# A nanobody against a DUF2794 domain

The nanobody covers a helical face and a neighbouring strand of a DUF2794 domain-containing protein from Alphaproteobacteria. This surface mixes aliphatic and aromatic side chains with polar and charged ones.

Target sequence: MSHMNVTRKQTKAFYFSRAELSVILSAYATRVANSDWRDYALDHIANCAIFSIFRHTHEQPLFTIEKHRQKGKDKALFMLRDRQKILFKGTKLSDLISYLHRLPRLVK

Starting nanobody: QVQLQESGGGLVQAGGSLRLSCVASGRTEMKHFSVWFRQAPGKERKFVAAIFISESSQAESVKGRFTISRDNAKNTVHLQMNSLKPEDTAVYYCHSEMPKTTTKYWGKGTQVTVSS

Here is the predicted structure of the unmutated complex.
Amino acid sequence: MSHMNVTRKQTKAFYFSRAELSVILSAYATRVANSDWRDYALDHIANCAIFSIFRHTHEQPLFTIEKHRQKGKDKALFMLRDRQKILFKGTKLSDLISYLHRLPRLVK
Amino acid sequence: QVQLQESGGGLVQAGGSLRLSCVASGRTEMKHFSVWFRQAPGKERKFVAAIFISESSQAESVKGRFTISRDNAKNTVHLQMNSLKPEDTAVYYCHSEMPKTTTKYWGKGTQVTVSS
């Protein structure tokens, strides 16, 4: 809820839009039934929104999709990470989702 | 505990329509993320449609024919299936989840059979 209260001068939580979450959740859902994507989490922190994809709830995420506020820019930066590194970085969520769909399936 | 119950399946001729319902019982909340999946005999379970709050999406194979919707007052999610085809024949499962919670909710499924 970043419907902006101009009176908030502090660093505030950053959010996926409803449309962005719908796209992300739809991509997640396509693999829930037949792959290693079994759980997700949402986190909204200062200047970053994070969608985490898990194989098992108690483990480190397999992937995170991150939306970063860019200081002095009008477009957010989207990042896809695995446990080791940044796999994708760009300003269009649709490009990140396309990249994510091309990743190989690791579990039946 | 938490239960999801699908209903509205049945036998229908190609070109027909069905409306599936998924009702949560107990303290289950379906206000966030709900999904319909389907599984044809001998096939993997596949995504059909999802709804997050008020935003919906559908698999390409059902786009324009199926509509997912939510009735929060009745704690119910629906799948309106129009222009049904024989390839839509499957058991349809309702799924609901909250972000990183201990419980994932699945229904027992409802059979949809589309005859030619």

Every structure and binding effect here is computed, not measured. Numbering runs sequentially along each chain, without an antibody scheme. Each mutant is made from, and compared with, the incumbent, the best binder so far.

## The loops across helix and strand

Carrying p.Phe52Ile, p.Met98Leu and p.Lys100Phe, the modelled complex appears less stable than the starting one. Originally, binder Phe52 rests on target Leu21 and Leu25, binder Met98 grazes target Tyr40, and binder Lys100 pairs backbones with that tyrosine. The mutant cannot be placed reliably, so its contacts offer no explanation.

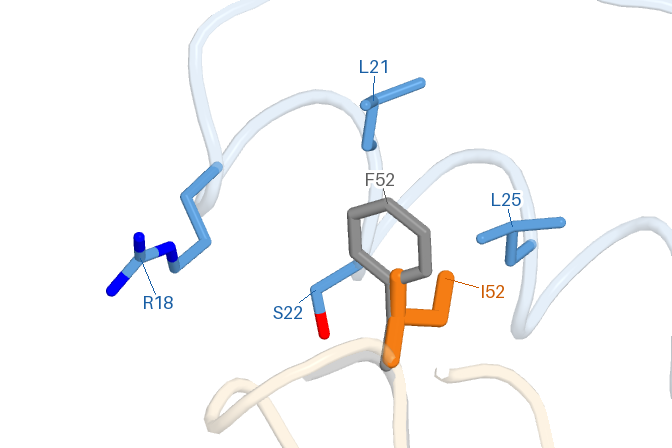
Mutation p.Phe52Ile, overlaid on the incumbent's pose, with the old side chain gray, the new one orange, and target Arg18, Leu21, Ser22 and Leu25 blue. Each close-up shows one of several predicted models, with close polar atoms joined by dashes; a bond that most other predictions lack is treated as absent in the text.

For p.Glu55Val with p.Thr102Gly, the model predicts impaired binding. In the incumbent, Glu55 of CDR2 lies against target Arg18 and Ser22, while Thr102 of CDR3 has no lasting contact. The mutant's position is uncertain, leaving the cause open.

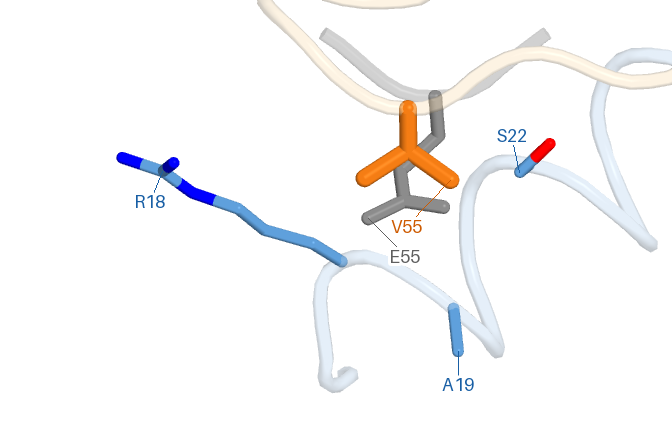
Mutation p.Glu55Val beside target Arg18, Ala19 and Ser22.

Once p.Phe33Leu and p.Lys100Gly are made, the binder is expected to grip more loosely. Phe33 of CDR1 starts against target Leu25, Tyr28 and Tyr40. Glycine might slacken the backbone pairing at binder position 100, but no dependable structure confirms this.

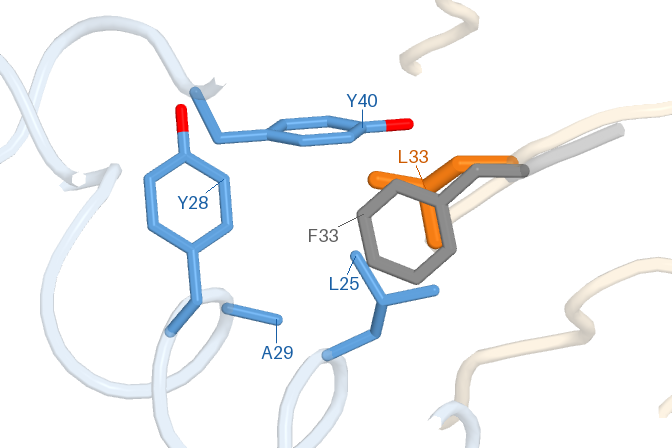
Mutation p.Phe33Leu, overlaid on the incumbent's pose, near target Leu25, Tyr28 and Tyr40.

Scoring p.Glu55Val, p.Ser57Ala and p.Glu97Gln suggests far better predicted binding, and this mutant becomes the incumbent. Binder Val55 keeps glutamate's neighbours and adds target Leu21 and Leu25. Binder Ala57 trades a hydrogen bond to target Ser26 for packing against Ser22 and Ser26.

In CDR3, Glu97 bonds to target Tyr28 but sits near the equally negative Asp39, whereas Gln97 hydrogen-bonds to that aspartate and the target's Arg38 backbone. Reduced repulsion and better hydrophobic cover plausibly outweigh the lost salt bridge from binder Lys104 to target Asp39, though no single mutation can take the credit.

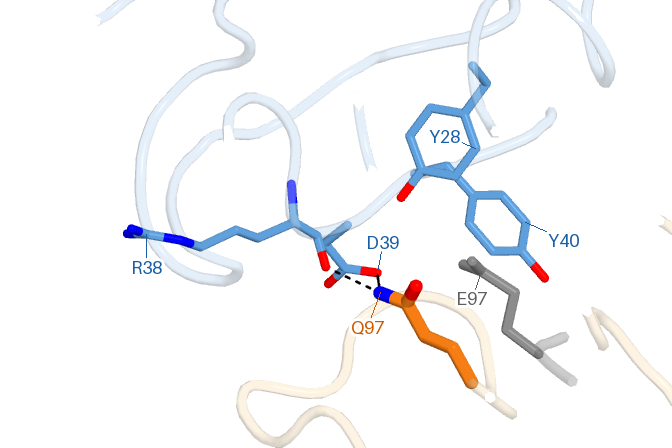
Mutation p.Glu97Gln among target Tyr28, Arg38, Asp39 and Tyr40.

With p.Thr102Gly and p.Lys104Gln, the computed complex appears far more stable, and both are carried forward. Binder Thr102, by now resting on target Thr57 and His58, gives way to a glycine whose backbone bonds to target Asp39 and Thr57. Binder Gln104 replaces a positive charge beside target Arg38 with a hydrogen bond to its backbone. Relief of repulsion may again contribute. Notice that the incumbent now holds Val55 and Gly102, a pair that loses on the starting sequence: context matters.

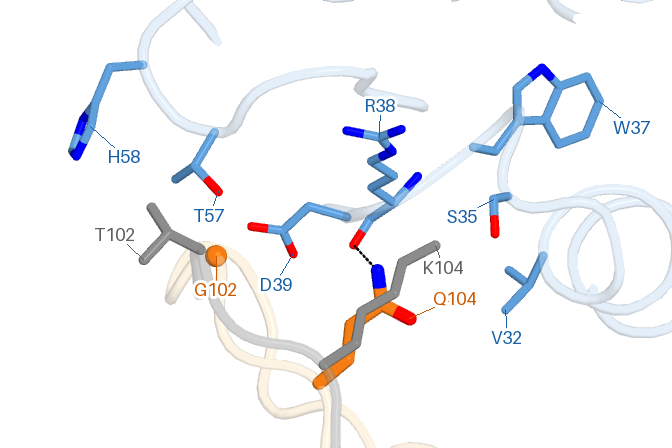
Mutations p.Thr102Gly and p.Lys104Gln near target Arg38, Asp39, Thr57 and His58.

## Around the target's tyrosines

The prediction for p.Phe33Met with p.Gln97Lys is greatly impaired binding. The incumbent's Phe33 touches target Leu25, Tyr28, Ala29 and Tyr40, and its Gln97 now bonds to target Tyr28. Lysine's charge may be costly to bury here, but the mutant has no trustworthy placement.

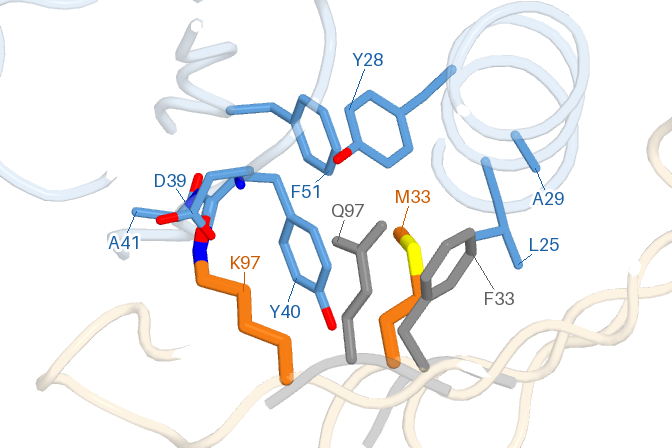
Mutations p.Phe33Met and p.Gln97Lys near target Tyr28, Asp39 and Tyr40.

After p.His32Thr, p.Val55Lys and p.Lys100Ser, the predicted grip is much looser. The incumbent's His32 only brushes target Tyr40, but its Val55 covers the helix leucines and its Lys100 lies against target Ala41 and Phe54. Disturbing that packing could explain the loss, although the new contacts are unresolved.

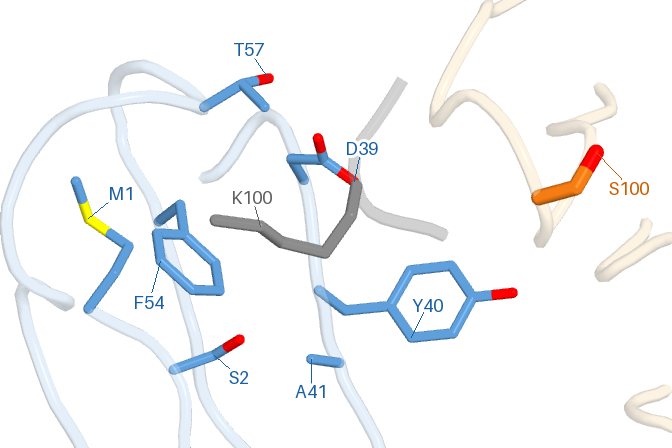
Mutation p.Lys100Ser, overlaid on the incumbent's pose, near target Tyr40, Ala41 and Phe54.

Calculations on p.Val55Phe, p.Gln97Trp and p.Met98Asn suggest far poorer binding. Binder Met98 hardly engages target Asp39 and Tyr40, whereas binder Val55 and Gln97 sit directly against the helix. Large rings may crowd those two sites, a guess in the absence of a reliable structure.

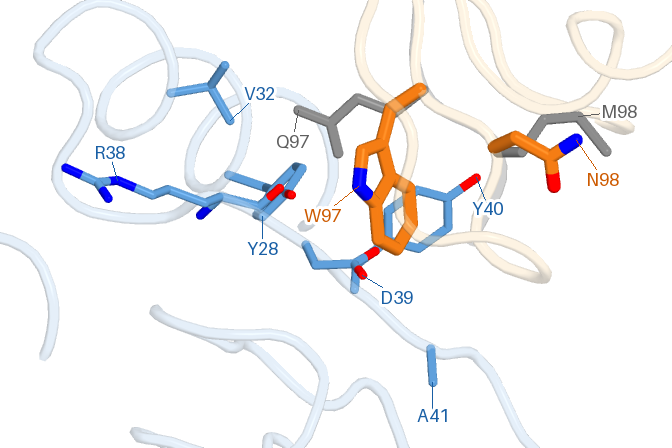
Mutations p.Gln97Trp and p.Met98Asn, overlaid on the incumbent's pose, near target Tyr28, Asp39 and Tyr40.

Bearing p.Phe33Arg, p.Ala57Thr and p.Met98Phe, the modelled complex looks much less stable. No clear binding geometry emerges. Arginine presumably suits the hydrophobic surroundings of binder position 33 poorly, and threonine adds bulk where alanine meets target Ser22 and Ser26.

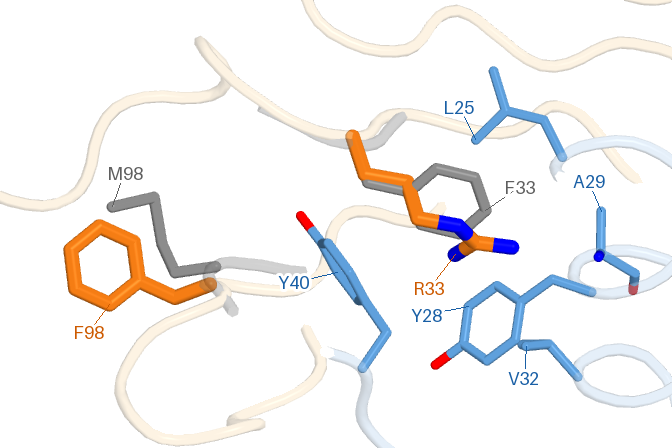
Mutations p.Phe33Arg and p.Met98Phe, overlaid on the incumbent's pose, near target Leu25, Tyr28 and Tyr40.

## Along the helix

For p.Ser54Asn with p.Gly102Leu, the model reports severely impaired binding. In CDR2, Asn54 keeps the backbone bond to target Arg18 but loses serine's side-chain bond. Binder Leu102 leans on target His56 and Thr57, giving up glycine's backbone bond to the latter, and binder Gln97 leaves target Tyr28. The added packing apparently fails to repay the lost hydrogen bonds.

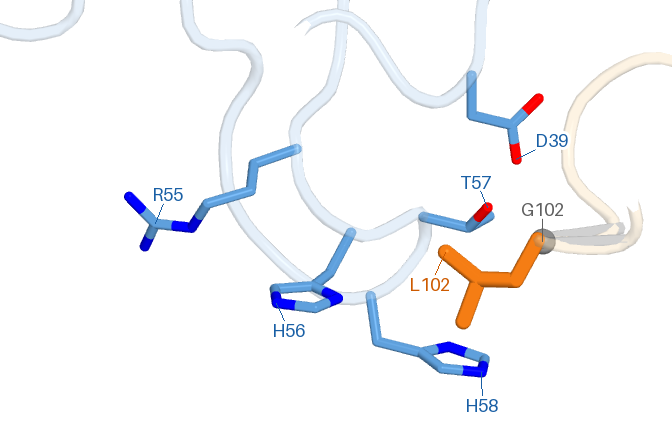
Mutation p.Gly102Leu beside target Asp39, His56 and Thr57.

Once p.Val35Ala and p.Phe52Trp are in place, the binder is predicted to hold less tightly. Binder Trp52 retains target Leu25, Tyr40 and Leu42 and adds Leu21 and Phe51. However, binder Ala35 no longer reaches target Ala29, and binder Val55 and Ala57 lose target Leu25 and Ser22, respectively. The larger ring may gain contacts at its neighbours' expense.

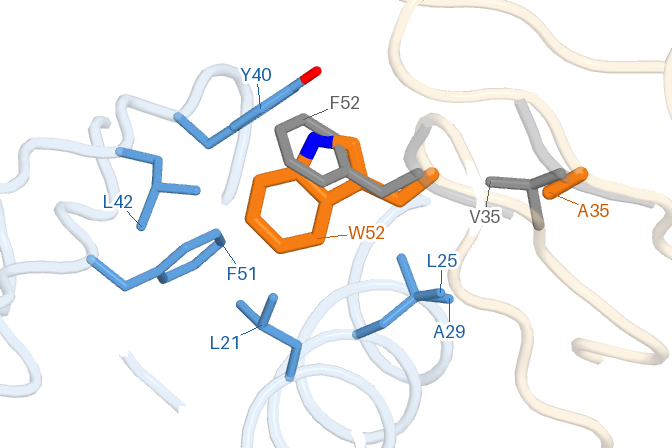
Mutations p.Phe52Trp and p.Val35Ala near target Leu21, Leu25, Ala29 and Phe51.

Scoring p.Val35Trp, p.Ala50Phe and p.Ser54Thr points to much poorer predicted binding. The new rings extend beyond target Ala29, tryptophan to Tyr28 and Val32 and phenylalanine to Leu25 and Ser26, while threonine preserves the bonds to target Arg18. Yet binder Phe47 loses target Ser26, binder Val55 loses target Leu21, and binder Arg45 stops bonding to target Ala33. Perhaps the bulk wedges the surfaces apart.

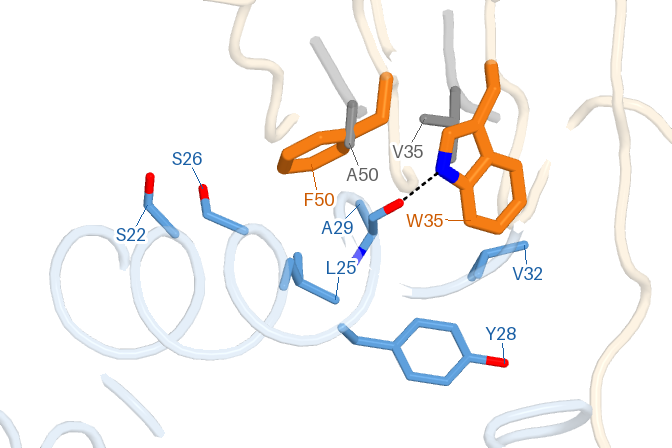
Mutations p.Val35Trp and p.Ala50Phe near target Leu25, Ser26, Tyr28 and Ala29.

## The strand edge and the CDR1 and CDR2 contacts

Carrying p.Ser54Ile and p.Lys100Ser, the computed complex appears far less stable. Binder Ile54 has no hydroxyl to offer target Arg18 and retains only the backbone bond. Binder Ser100 loses all steady contact, including the pairing with target Tyr40, and binder Thr101 lets go of target Asp39. Lysine's long side chain may help seat this backbone against the strand.

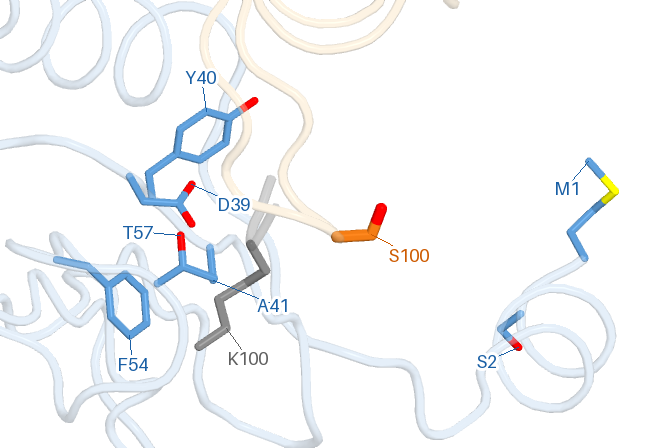
Mutation p.Lys100Ser near target Asp39, Tyr40, Ala41 and Phe54.

Model output for p.Ser54Pro with p.Lys100Glu indicates greatly impaired binding. The mutant's contacts are too uncertain to read. Chemically, proline removes the hydroxyl that bonds to target Arg18, and glutamate could be repelled by target Asp39.

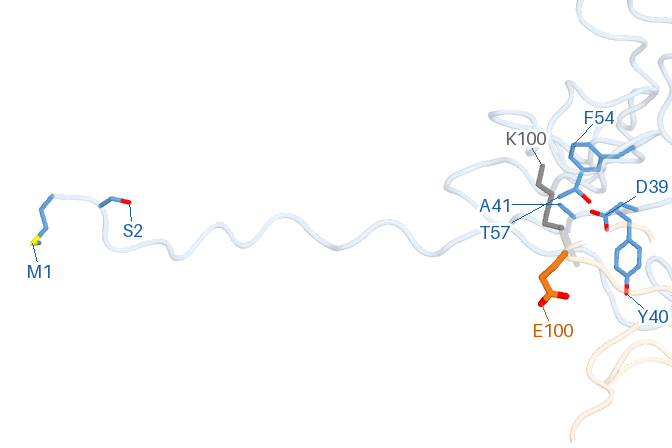
Mutation p.Lys100Glu near target Asp39, Tyr40 and Phe54.

With p.Phe33Trp and p.Gly102Asp made, the expected grip is far weaker. Binder Trp33 touches the same residues as phenylalanine. Binder Asp102 loses glycine's bonds to target Asp39 and Thr57 and merely skims the target's His56 and Thr57. Side-chain bonds from binder Ser54 to target Arg18 and binder Gln97 to target Tyr28 also disappear, suggesting a wider disturbance.

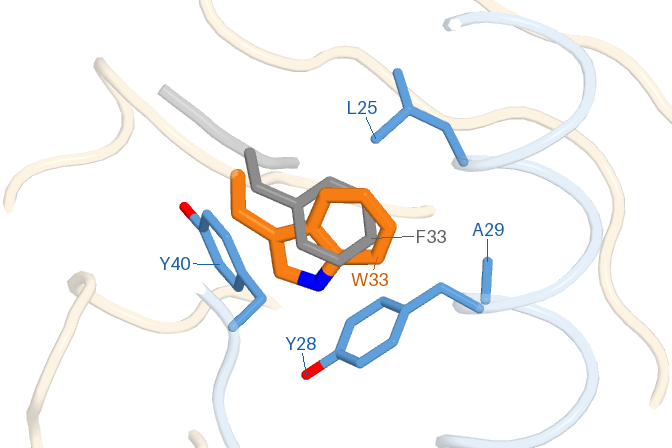
Mutation p.Phe33Trp among target Leu25, Tyr28, Ala29 and Tyr40.

Calculations on p.Pro99Ala with p.Lys100Gly suggest poorer binding. Binder Ala99 still touches target Tyr40. Binder Gly100 keeps its backbone bond to target Asp39 but loses the target's Tyr40, Ala41 and Phe54. Both mutations add flexibility, which probably makes the loop costlier to hold in place.

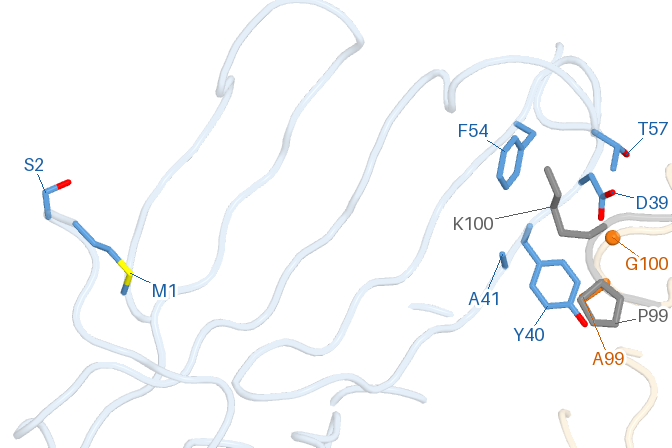
Mutations p.Lys100Gly and p.Pro99Ala near target Asp39, Tyr40 and Ala41.

Bearing p.Phe33Leu and p.Ser56Pro, the modelled complex appears more stable, and both mutations are kept. Binder Leu33 holds target Tyr28 and Tyr40 but releases Leu25 and Ala29. Binder Pro56 preserves the backbone bond to target Ser22, while binder Gln97 regains the target's Arg38 backbone and shifts its packing from target Tyr28 to Tyr40. The contacts alone do not clearly explain the gain. Proline may stiffen CDR2 in a useful shape, but its effect cannot be separated from leucine's.

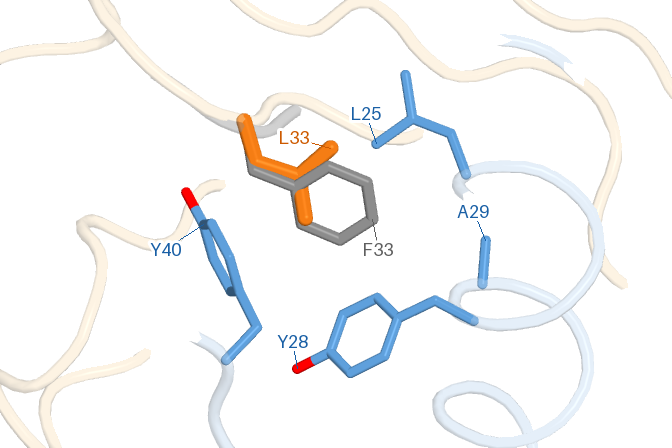
Mutation p.Phe33Leu near target Leu25, Tyr28, Ala29 and Tyr40.

## The interface as a whole

That mutant is the best design overall, with far better predicted binding than the start. It carries p.Phe33Leu, p.Glu55Val, p.Ser56Pro, p.Ser57Ala, p.Glu97Gln, p.Thr102Gly and p.Lys104Gln.

Final nanobody: QVQLQESGGGLVQAGGSLRLSCVASGRTEMKHLSVWFRQAPGKERKFVAAIFISVPAQAESVKGRFTISRDNAKNTVHLQMNSLKPEDTAVYYCHSQMPKTGTQYWGKGTQVTVSS

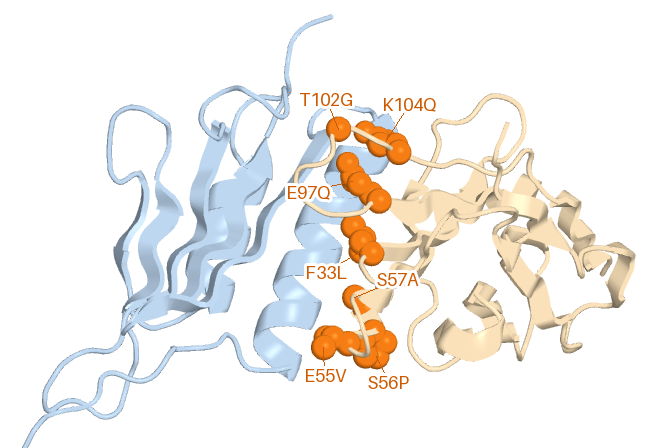
The final complex, with the target pale blue, the binder pale orange and side chains that differ from the start as orange spheres.

Because mutations always arrive in groups, preferences at single positions are inferences. Against the helix and tyrosines, the predictions favor moderately sized hydrophobic binder residues: Leu or Phe at 33, Phe52, Val55, Pro56 and a small Ala57, supported by framework Phe37 and Phe47. They also favor binder Ser54, whose hydroxyl reaches target Arg18.

Along the strand, they favor a CDR3 that bonds through its backbone, with Pro99, Lys100 and Gly102, and neutral glutamines at 97 and 104. They disfavor like charges beside target Arg38 or Asp39, charged side chains at binder 33 or 55, replacing binder Lys100, and bulky new rings at binder 35, 50, 52 or 97.